Recognition of a DUF3768 domain-containing protein by an antibody Fv

This site on a DUF3768 domain-containing protein from Alphaproteobacteria posed a problem of mixed chemistry. Its strands displayed aromatic rings among acidic and basic side chains, with polar loops alongside. A binder had to cover nonpolar surface while compensating any charges it withdrew from water.

Target sequence: METQGRADPQARIRQLNDQFRKLGIGNGSTMITPGIMEKGHVFMMAALLAVRTFNDFTNGNDPYGEHDFGAFTMGGERLFFKLDYYDHSLQAHSPNAADAAVTHRVLTIMLASEY

Starting Fv: VH: EVQLQESGPSLVKPSQTLSLTCSVTGDDIDALLWSWIRKFPGNKLEYMGYILDDESTQYHPSLKSRISITRDTSKNQYYLQLNSVTTEDTATYYCARFGLLYWGQGTSVTVSS VL: DIVLTQSPATLSVTPGDSVSLSCRASQSVLFKLHWYQQKSHESPRLLIKYISTPLSGIPSRFSGSGSGTDFTLSINSVETEDFGMYFCQQDKNRLRTFGGGTKLEIK

Computed backbone of the complex, before any changes:
Amino acid sequence: METQGRADPQARIRQLNDQFRKLGIGNGSTMITPGIMEKGHVFMMAALLAVRTFNDFTNGNDPYGEHDFGAFTMGGERLFFKLDYYDHSLQAHSPNAADAAVTHRVLTIMLASEY
Amino acid sequence: EVQLQESGPSLVKPSQTLSLTCSVTGDDIDALLWSWIRKFPGNKLEYMGYILDDESTQYHPSLKSRISITRDTSKNQYYLQLNSVTTEDTATYYCARFGLLYWGQGTSVTVSS
Amino acid sequence: DIVLTQSPATLSVTPGDSVSLSCRASQSVLFKLHWYQQKSHESPRLLIKYISTPLSGIPSRFSGSGSGTDFTLSINSVETEDFGMYFCQQDKNRLRTFGGGTKLEIK
């Protein structure tokens, strides 16, 4: 089979997003909103773990298949996480979110009320 | 594929309550967040607010005292109520799903005596 | 409250012309600025997300640029199907806002 397959940018973005969110692999940072921090350290650590283990992606919350947004309930609170793709200056969108070399991923964990 | 369809009266008198329904059909119809947006006769768009899957809501501050967004998941329907309407509420009303990628066709509402 | 100001309000062109539509924000929205097209009697259609990323199926003649507070939607060689309204939209804050729109019309 001779093939030069076309890259599937959404699948590559999903892979890079999962690697960062689940494993901490790649260039990125994690941001915790004030609402999460105000719940205390135990709640914050539980939220971090829940985000790392999240796998409930549906067409309704992940229509592009990038795994860049998720929602869950924990401790009586509704939480969201979101990945944003920055360039290395952190001032602009990444020129290519499927290219780890030019992308800095920011994972934000927040209360739904902060969305 | 998901489809959204707005329905309700096309004419409402001032001081009455505008009530609209968004009916959702198709595959994978659950979503985290549902929004209502309206377009005024001058083509200005206004994001009115949203409801989450846990029924919590957020509303545009200018509408907060008179807007209500609710849902009935057993019917796959989402509702907008806007109280005490005036002619300034004349607009085309849209419902939209999370990400504002999927919009309904819109329903035109005229507020007139 | 972030106000988006679009200019010009109306842009009259002949098919084949290249055009630029401006959107200015009252404060920085970083890169969280998106462009929608709305043709007559249709729902708005997301064209470009995050300043410059076109959605799948958007013709290559559409491009976006800018940063912070100043943004541009460019259409190279306008085609007859491109006439309609164009809106910018920000979602940096929970309260999403739209610009006032630019009407692209045939001259």

All structures and outcomes here came from computed predictions of the interface, rather than from measurement. The prefixes H: and L: mark the binder's heavy and light chains, unprefixed residues belong to the target, and numbering is sequential along each chain.

In the starting model, the heavy chain covered Phe69, Ala71, Phe80 and the loop around Gly60, and reached Arg78. The light chain met Glu66, Asp84, His93 and the terminal Tyr115. Each variant was made from, and compared with, the best design so far, called the parent sequence.

1. The swap H:D53Y replaced a CDR-H2 aspartate that formed a salt bridge with Arg78. Incorporating it was predicted to reduce affinity, and the parent sequence was kept. The variant could not be placed reliably on the target, so its contacts were unknown, but loss of the charge pair was a likely cause.

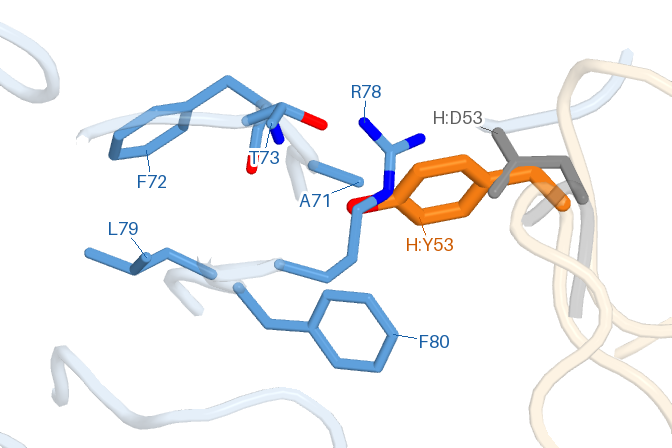
H:D53Y is laid onto the parent's pose near Ala71, Arg78 and Phe80, with the old side chain gray, the new one orange and target residues blue. Only one of the repeated predictions is pictured each time, with dashes for its possible hydrogen bonds; the description keeps to bonds found in a majority of the models.

2. H:D53H changed the same partner of Arg78, while L:L55V shortened a CDR-L2 leucine that grazed Tyr64. Relative to the parent sequence, the pair seemed in the prediction to disfavor complex formation, and it was dropped. No dependable binding geometry emerged. Histidine could not supply aspartate's negative charge, although the effects of the two swaps were not separable.

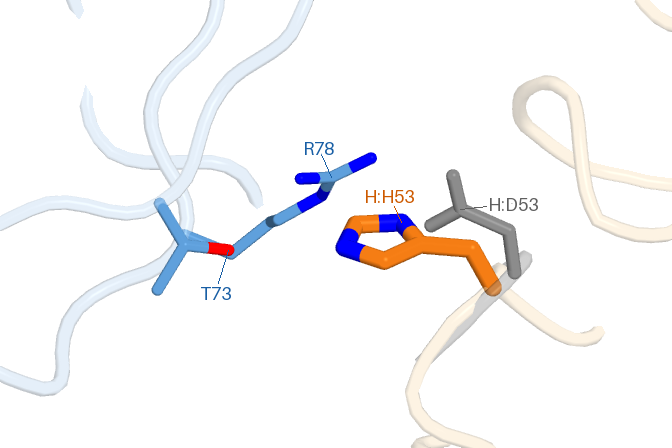
H:D53H is superimposed on the parent's pose beside Thr73 and Arg78.

3. H:G99K gave a side chain to a CDR-H3 glycine that had no consistent contact with the target. The computed call was that binding went sharply up, and the swap entered the parent sequence. H:Lys99 lay against Pro63 and Tyr64 and formed a salt bridge with Asp68, while H:Arg97 gained a hydrogen bond to Asn59. Lysine probably suited this spot because its hydrocarbon stem could cover the rings while its amine reached an acid.

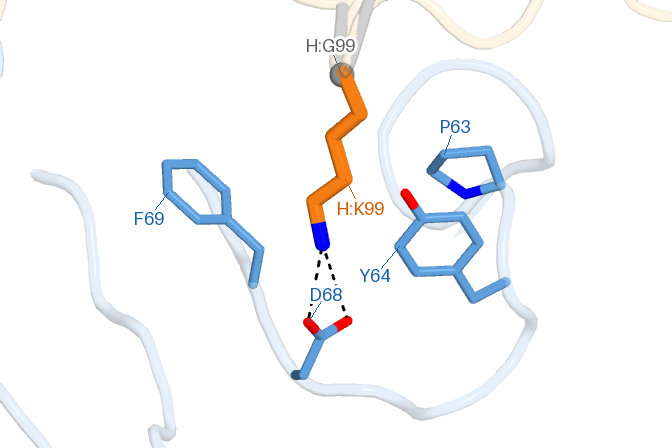
H:G99K is shown with Pro63, Tyr64, Asp68 and Phe69.

4. H:D53W removed the acid facing Arg78, and H:R97I replaced the CDR-H3 arginine that hydrogen-bonded to the backbone and side chain of Asn59. Following these swaps, the binder was expected to bind far less tightly, and neither was kept. H:Trp53 rested on Ala71, Arg78 and Phe80, whereas H:Ile97 only brushed Asn59 and Gly60. The added packing apparently could not repay the lost polar interactions, though each swap's share was unknown.

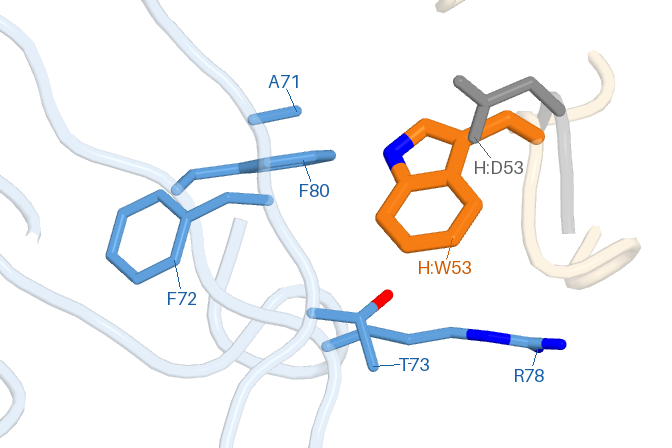
H:D53W is shown with Ala71, Arg78 and Phe80.

5. L:I51A trimmed a CDR-L2 isoleucine that made no lasting contact with the target. Incorporating it was predicted to boost affinity greatly, and it was carried forward with H:G99K. The alanine made no regular contact either, but framework residue L:Ser67 now hydrogen-bonded to the Gln91 backbone and touched Ala92. The benefit was presumably indirect, with the smaller side chain letting the neighboring framework settle against this target loop.

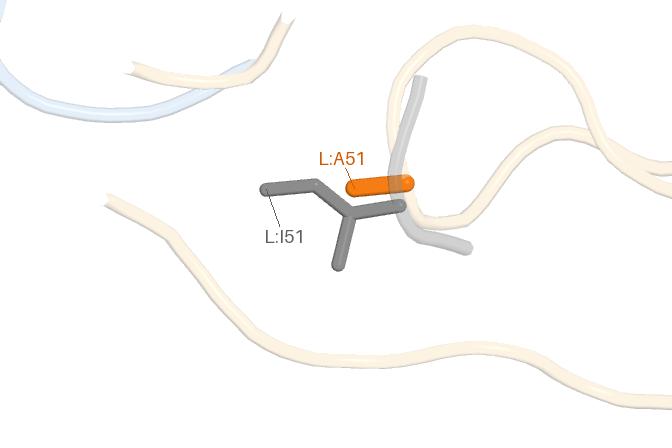
L:I51A is shown with no target residue close enough to draw.

6. L:R94K exchanged a CDR-L3 arginine that leaned on Tyr115 and hydrogen-bonded to the backbones of Ser113 and Tyr115. Relative to the parent sequence, it seemed to leave modelled complex formation about the same, so arginine stayed. Lysine kept the bond to Ser113 and lay against Glu114 and Tyr115. Either long, positive side chain appeared adequate at the target's acidic C-terminus.

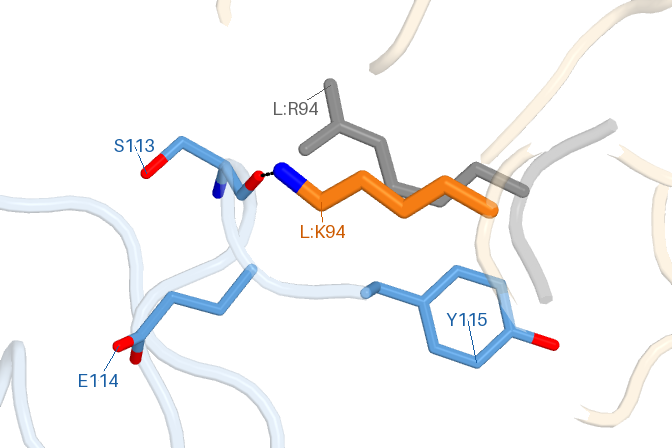
L:R94K is shown beside Ser113, Glu114 and Tyr115.

7. H:I29D put an acid in place of a CDR-H1 isoleucine with no persistent target contact. Predicted binding was essentially flat, and the swap was not adopted. The aspartate likewise did not engage the target. Some contacts elsewhere lapsed, including the hydrogen bond from H:Arg97 to the Asn59 side chain, which suggested that this bond alone was dispensable.

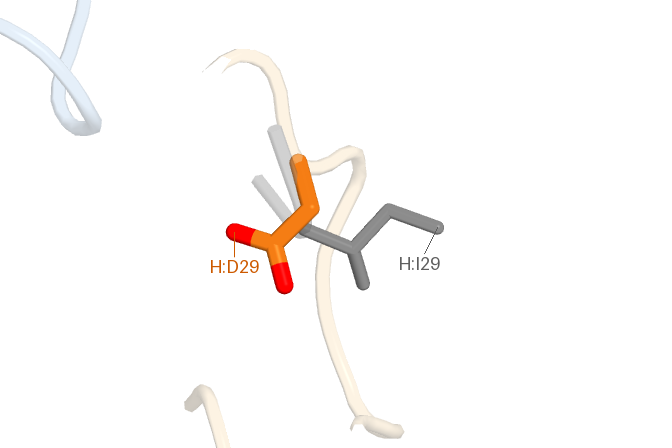
H:I29D is shown without target residues, none being near enough to draw.

8. H:R97D reversed the charge of the arginine that held Asn59 by both backbone and side chain. Following this swap, the binder was predicted to hold the target much less tightly, and arginine was retained. H:Asp97 touched Pro63 instead, and new contacts from H:Val2 and H:Asp27 to Asn59 did not compensate. A short carboxylate probably lacked both the reach and the hydrogen-bond donors that this loop required.

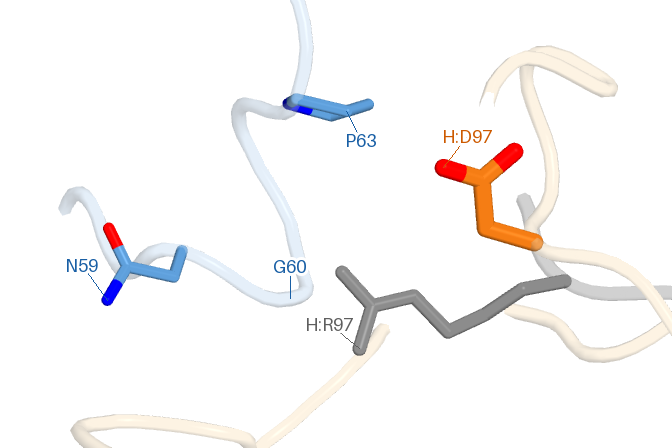
H:R97D is shown with Asn59, Gly60 and Pro63.

9. H:D28G removed a CDR-H1 side chain that rested against Asn59. The prediction was that incorporating it would scarcely alter affinity, and the parent sequence stood. Glycine only skimmed Asn59 and Gly60, but H:Asp27 took up contact with Asn59, perhaps standing in for its neighbor. A backbone hydrogen bond between H:Leu32 and Gly60 disappeared without evident cost.

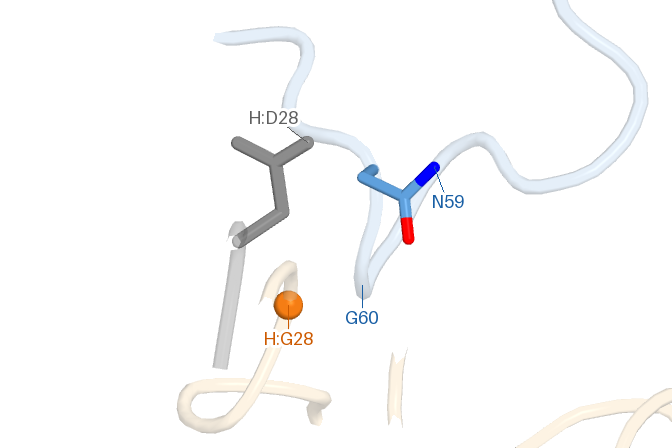
H:D28G is shown beside Asn59 and Gly60.

10. H:F98N replaced the CDR-H3 ring seated against Asn61, Pro63 and Phe69. Relative to the parent sequence, it strongly disfavored complex formation in the model and was set aside. Asparagine made only a glancing contact with Gly60, and H:Lys99 lost its contact with Pro63. A small amide probably could not fill the largely nonpolar space that the ring had occupied.

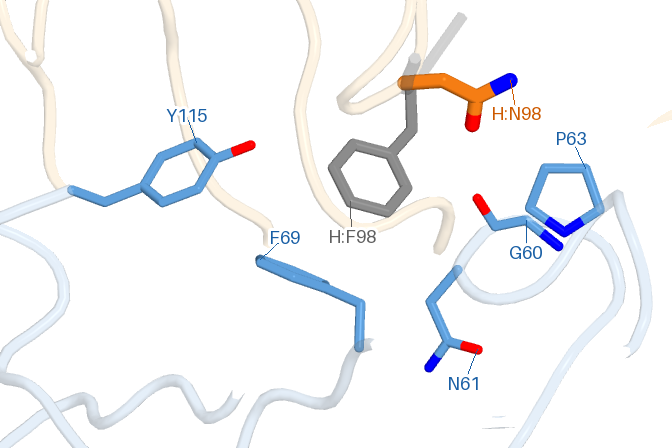
H:F98N is shown among Gly60, Asn61, Pro63, Phe69 and Tyr115.

11. H:D53S substituted a small, neutral hydroxyl for the carboxylate paired with Arg78. The computed call was that binding went steeply down, so aspartate remained. Serine hardly reached Arg78, and H:Leu32 lost contacts with Gly60 and Ala71. Since both serine and tyrosine had fared worse as single swaps, missing charge was a likelier common explanation than size.

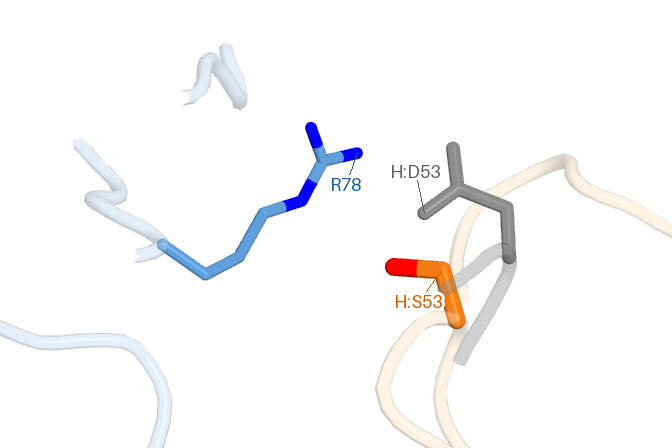
H:D53S is shown beside Arg78.

12. H:L101E introduced a charge at a CDR-H3 leucine that lay on Pro63 and Tyr64. Following the swap, much weaker binding was expected, and it was discarded. Glutamate still touched both residues, but H:Phe98 lost contact with Pro63 and L:Arg96 lost its hydrogen bond to Tyr115. The cost of stripping water from a carboxylate beside these rings may have explained the decline.

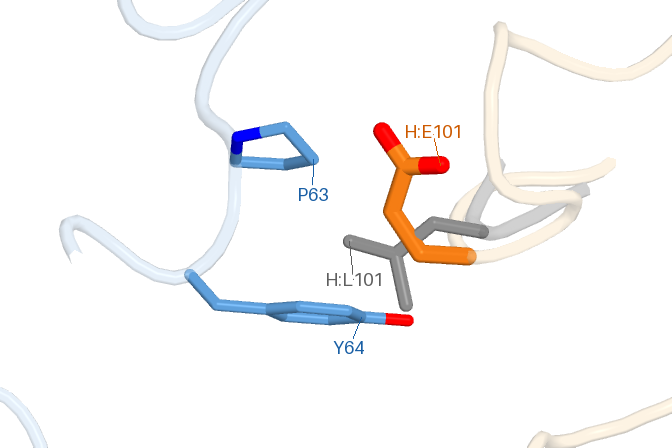
H:L101E is shown with Pro63 and Tyr64.

13. H:L101Y placed an aromatic ring where the same leucine met Pro63 and Tyr64. Incorporating it was predicted to reduce affinity greatly, and leucine stayed. Tyrosine contacted only Tyr64, while H:Lys99 parted from Pro63 and H:Ala31 from Gly60. Taken with the glutamate variant, this suggested a position suited to a nonpolar side chain of moderate size.

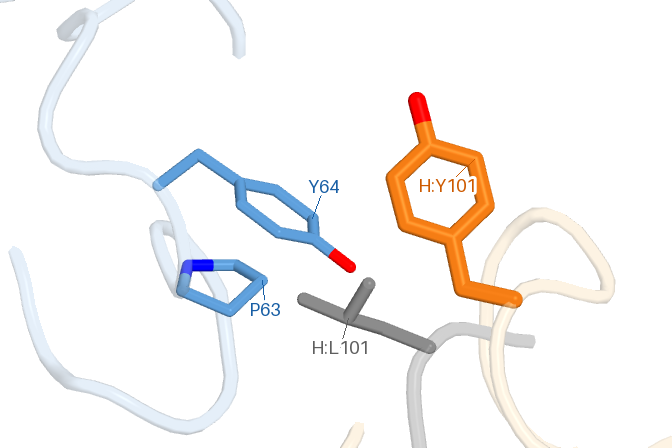
H:L101Y is shown beside Pro63 and Tyr64.

14. H:D53I replaced the acid paired with Arg78, and L:Y50W enlarged a CDR-L2 ring resting on His93. Relative to the parent sequence, the combination was computed to disfavor complex formation heavily and was not kept. Isoleucine touched Arg78 without a salt bridge, tryptophan still met His93, and L:Lys32 lost its salt bridge with Asp84. The missing charge pairs were a plausible cause, but tryptophan's own effect remained unresolved.

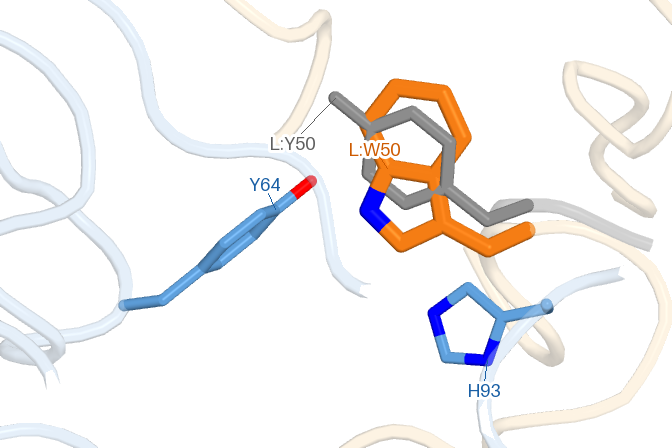
L:Y50W is shown with Tyr64 and His93.

15. H:R97T shortened the arginine bonded to Asn59, while L:K49R exchanged a framework lysine that touched Tyr64 and paired with Glu66. Predicted binding was far down, and the parent sequence was unchanged. L:Arg49 preserved both interactions, whereas H:Thr97 had no stable contact with the target. Suspicion therefore fell on the heavy-chain swap, although this variant did not isolate it.

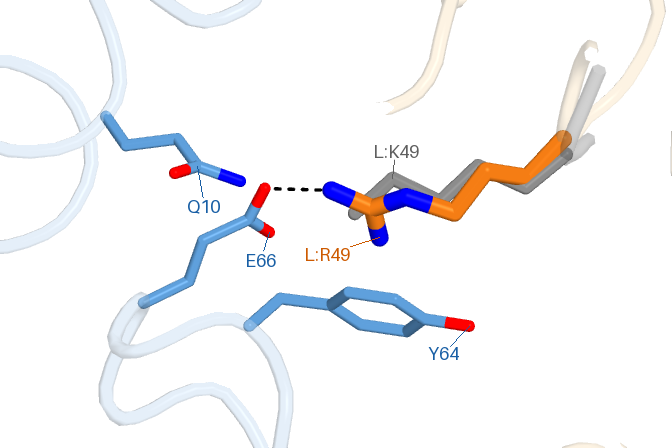
L:K49R is shown with Gln10, Tyr64 and Glu66.

16. H:D53G deleted the side chain facing Arg78, and L:F31L replaced a CDR-L1 ring that contacted Asp84, Tyr86, Ala92 and His93. Following these swaps, the binder was predicted to bind far less tightly, and both were dropped. The modelled placement was too uncertain to reveal new contacts. Loss of the salt bridge, reduced light-chain packing or both could have been responsible.

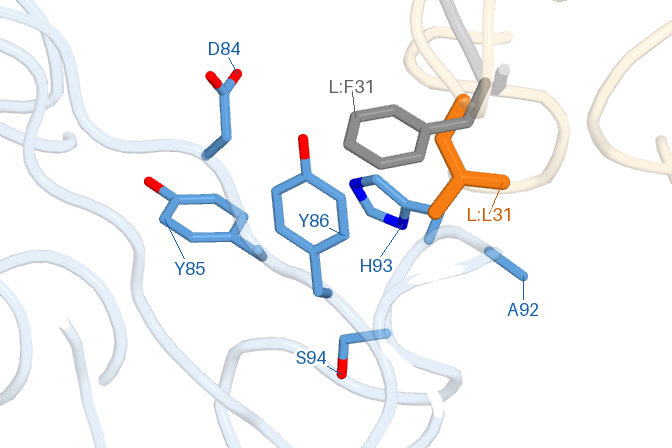
L:F31L is laid onto the parent's pose near Asp84, Tyr86, Ala92 and His93.

17. H:L32P replaced a CDR-H1 leucine that touched Asn61, Phe69, Ala71 and Phe80 and shared a backbone hydrogen bond with Gly60. Alongside it, L:L30I changed a CDR-L1 leucine that grazed Tyr86 and Gln91. Incorporating both was predicted to boost affinity, and they were kept. Proline gave up the Gly60 bond and Ala71 but retained the other contacts, while isoleucine only brushed Gln91. H:Asp53 gained packing against Arg78 and Phe80, and H:Leu33 met Tyr115, which lost its hydrogen bond from L:Arg96. Proline may have stiffened the loop in a useful shape, but neither swap could be credited alone.

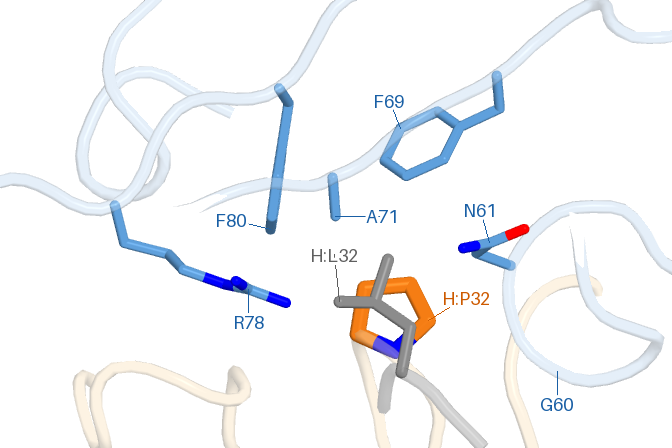
H:L32P is shown with Gly60, Asn61, Phe69, Ala71, Arg78 and Phe80.

The best design carried H:L32P, H:G99K, L:L30I and L:I51A. It was predicted to bind far better than the starting Fv, and its interface was modelled with confidence.

Final Fv: VH: EVQLQESGPSLVKPSQTLSLTCSVTGDDIDAPLWSWIRKFPGNKLEYMGYILDDESTQYHPSLKSRISITRDTSKNQYYLQLNSVTTEDTATYYCARFKLLYWGQGTSVTVSS VL: DIVLTQSPATLSVTPGDSVSLSCRASQSVIFKLHWYQQKSHESPRLLIKYASTPLSGIPSRFSGSGSGTDFTLSINSVETEDFGMYFCQQDKNRLRTFGGGTKLEIK

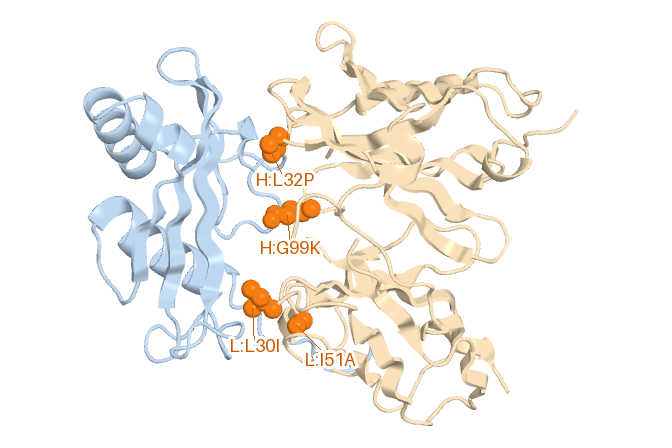
The whole final complex is shown with the target pale blue, the binder pale orange and the side chains that differ from the start as orange spheres.

The predictions favored a CDR-H3 fitted to the target loop from Asn59 to Tyr64. This meant a long hydrogen-bond donor at H:Arg97, an aromatic ring at H:Phe98, a long basic side chain at H:Lys99 and a medium aliphatic one at H:Leu101. The lysine still covered Pro63 and Tyr64 in the final model but no longer bridged to Asp68, so its packing may have mattered as well as its charge. Elsewhere, the models favored an acid at H:Asp53 opposite Arg78, a small residue at L:Ala51, and H:Pro32 together with L:Ile30. The salt bridges from L:Lys32 to Asp84 and L:Lys49 to Glu66 remained, as did the rings of L:Phe31 and L:Tyr50 on His93, though none was tested alone. H:Asp28, H:Ile29 and L:Arg94 tolerated the swaps tried. The predictions argued against removing the acid at Arg78, shortening the arginine at Asn59, trading the ring beside Phe69 for a small polar group, and putting an acid or a bulky ring in place of H:Leu101.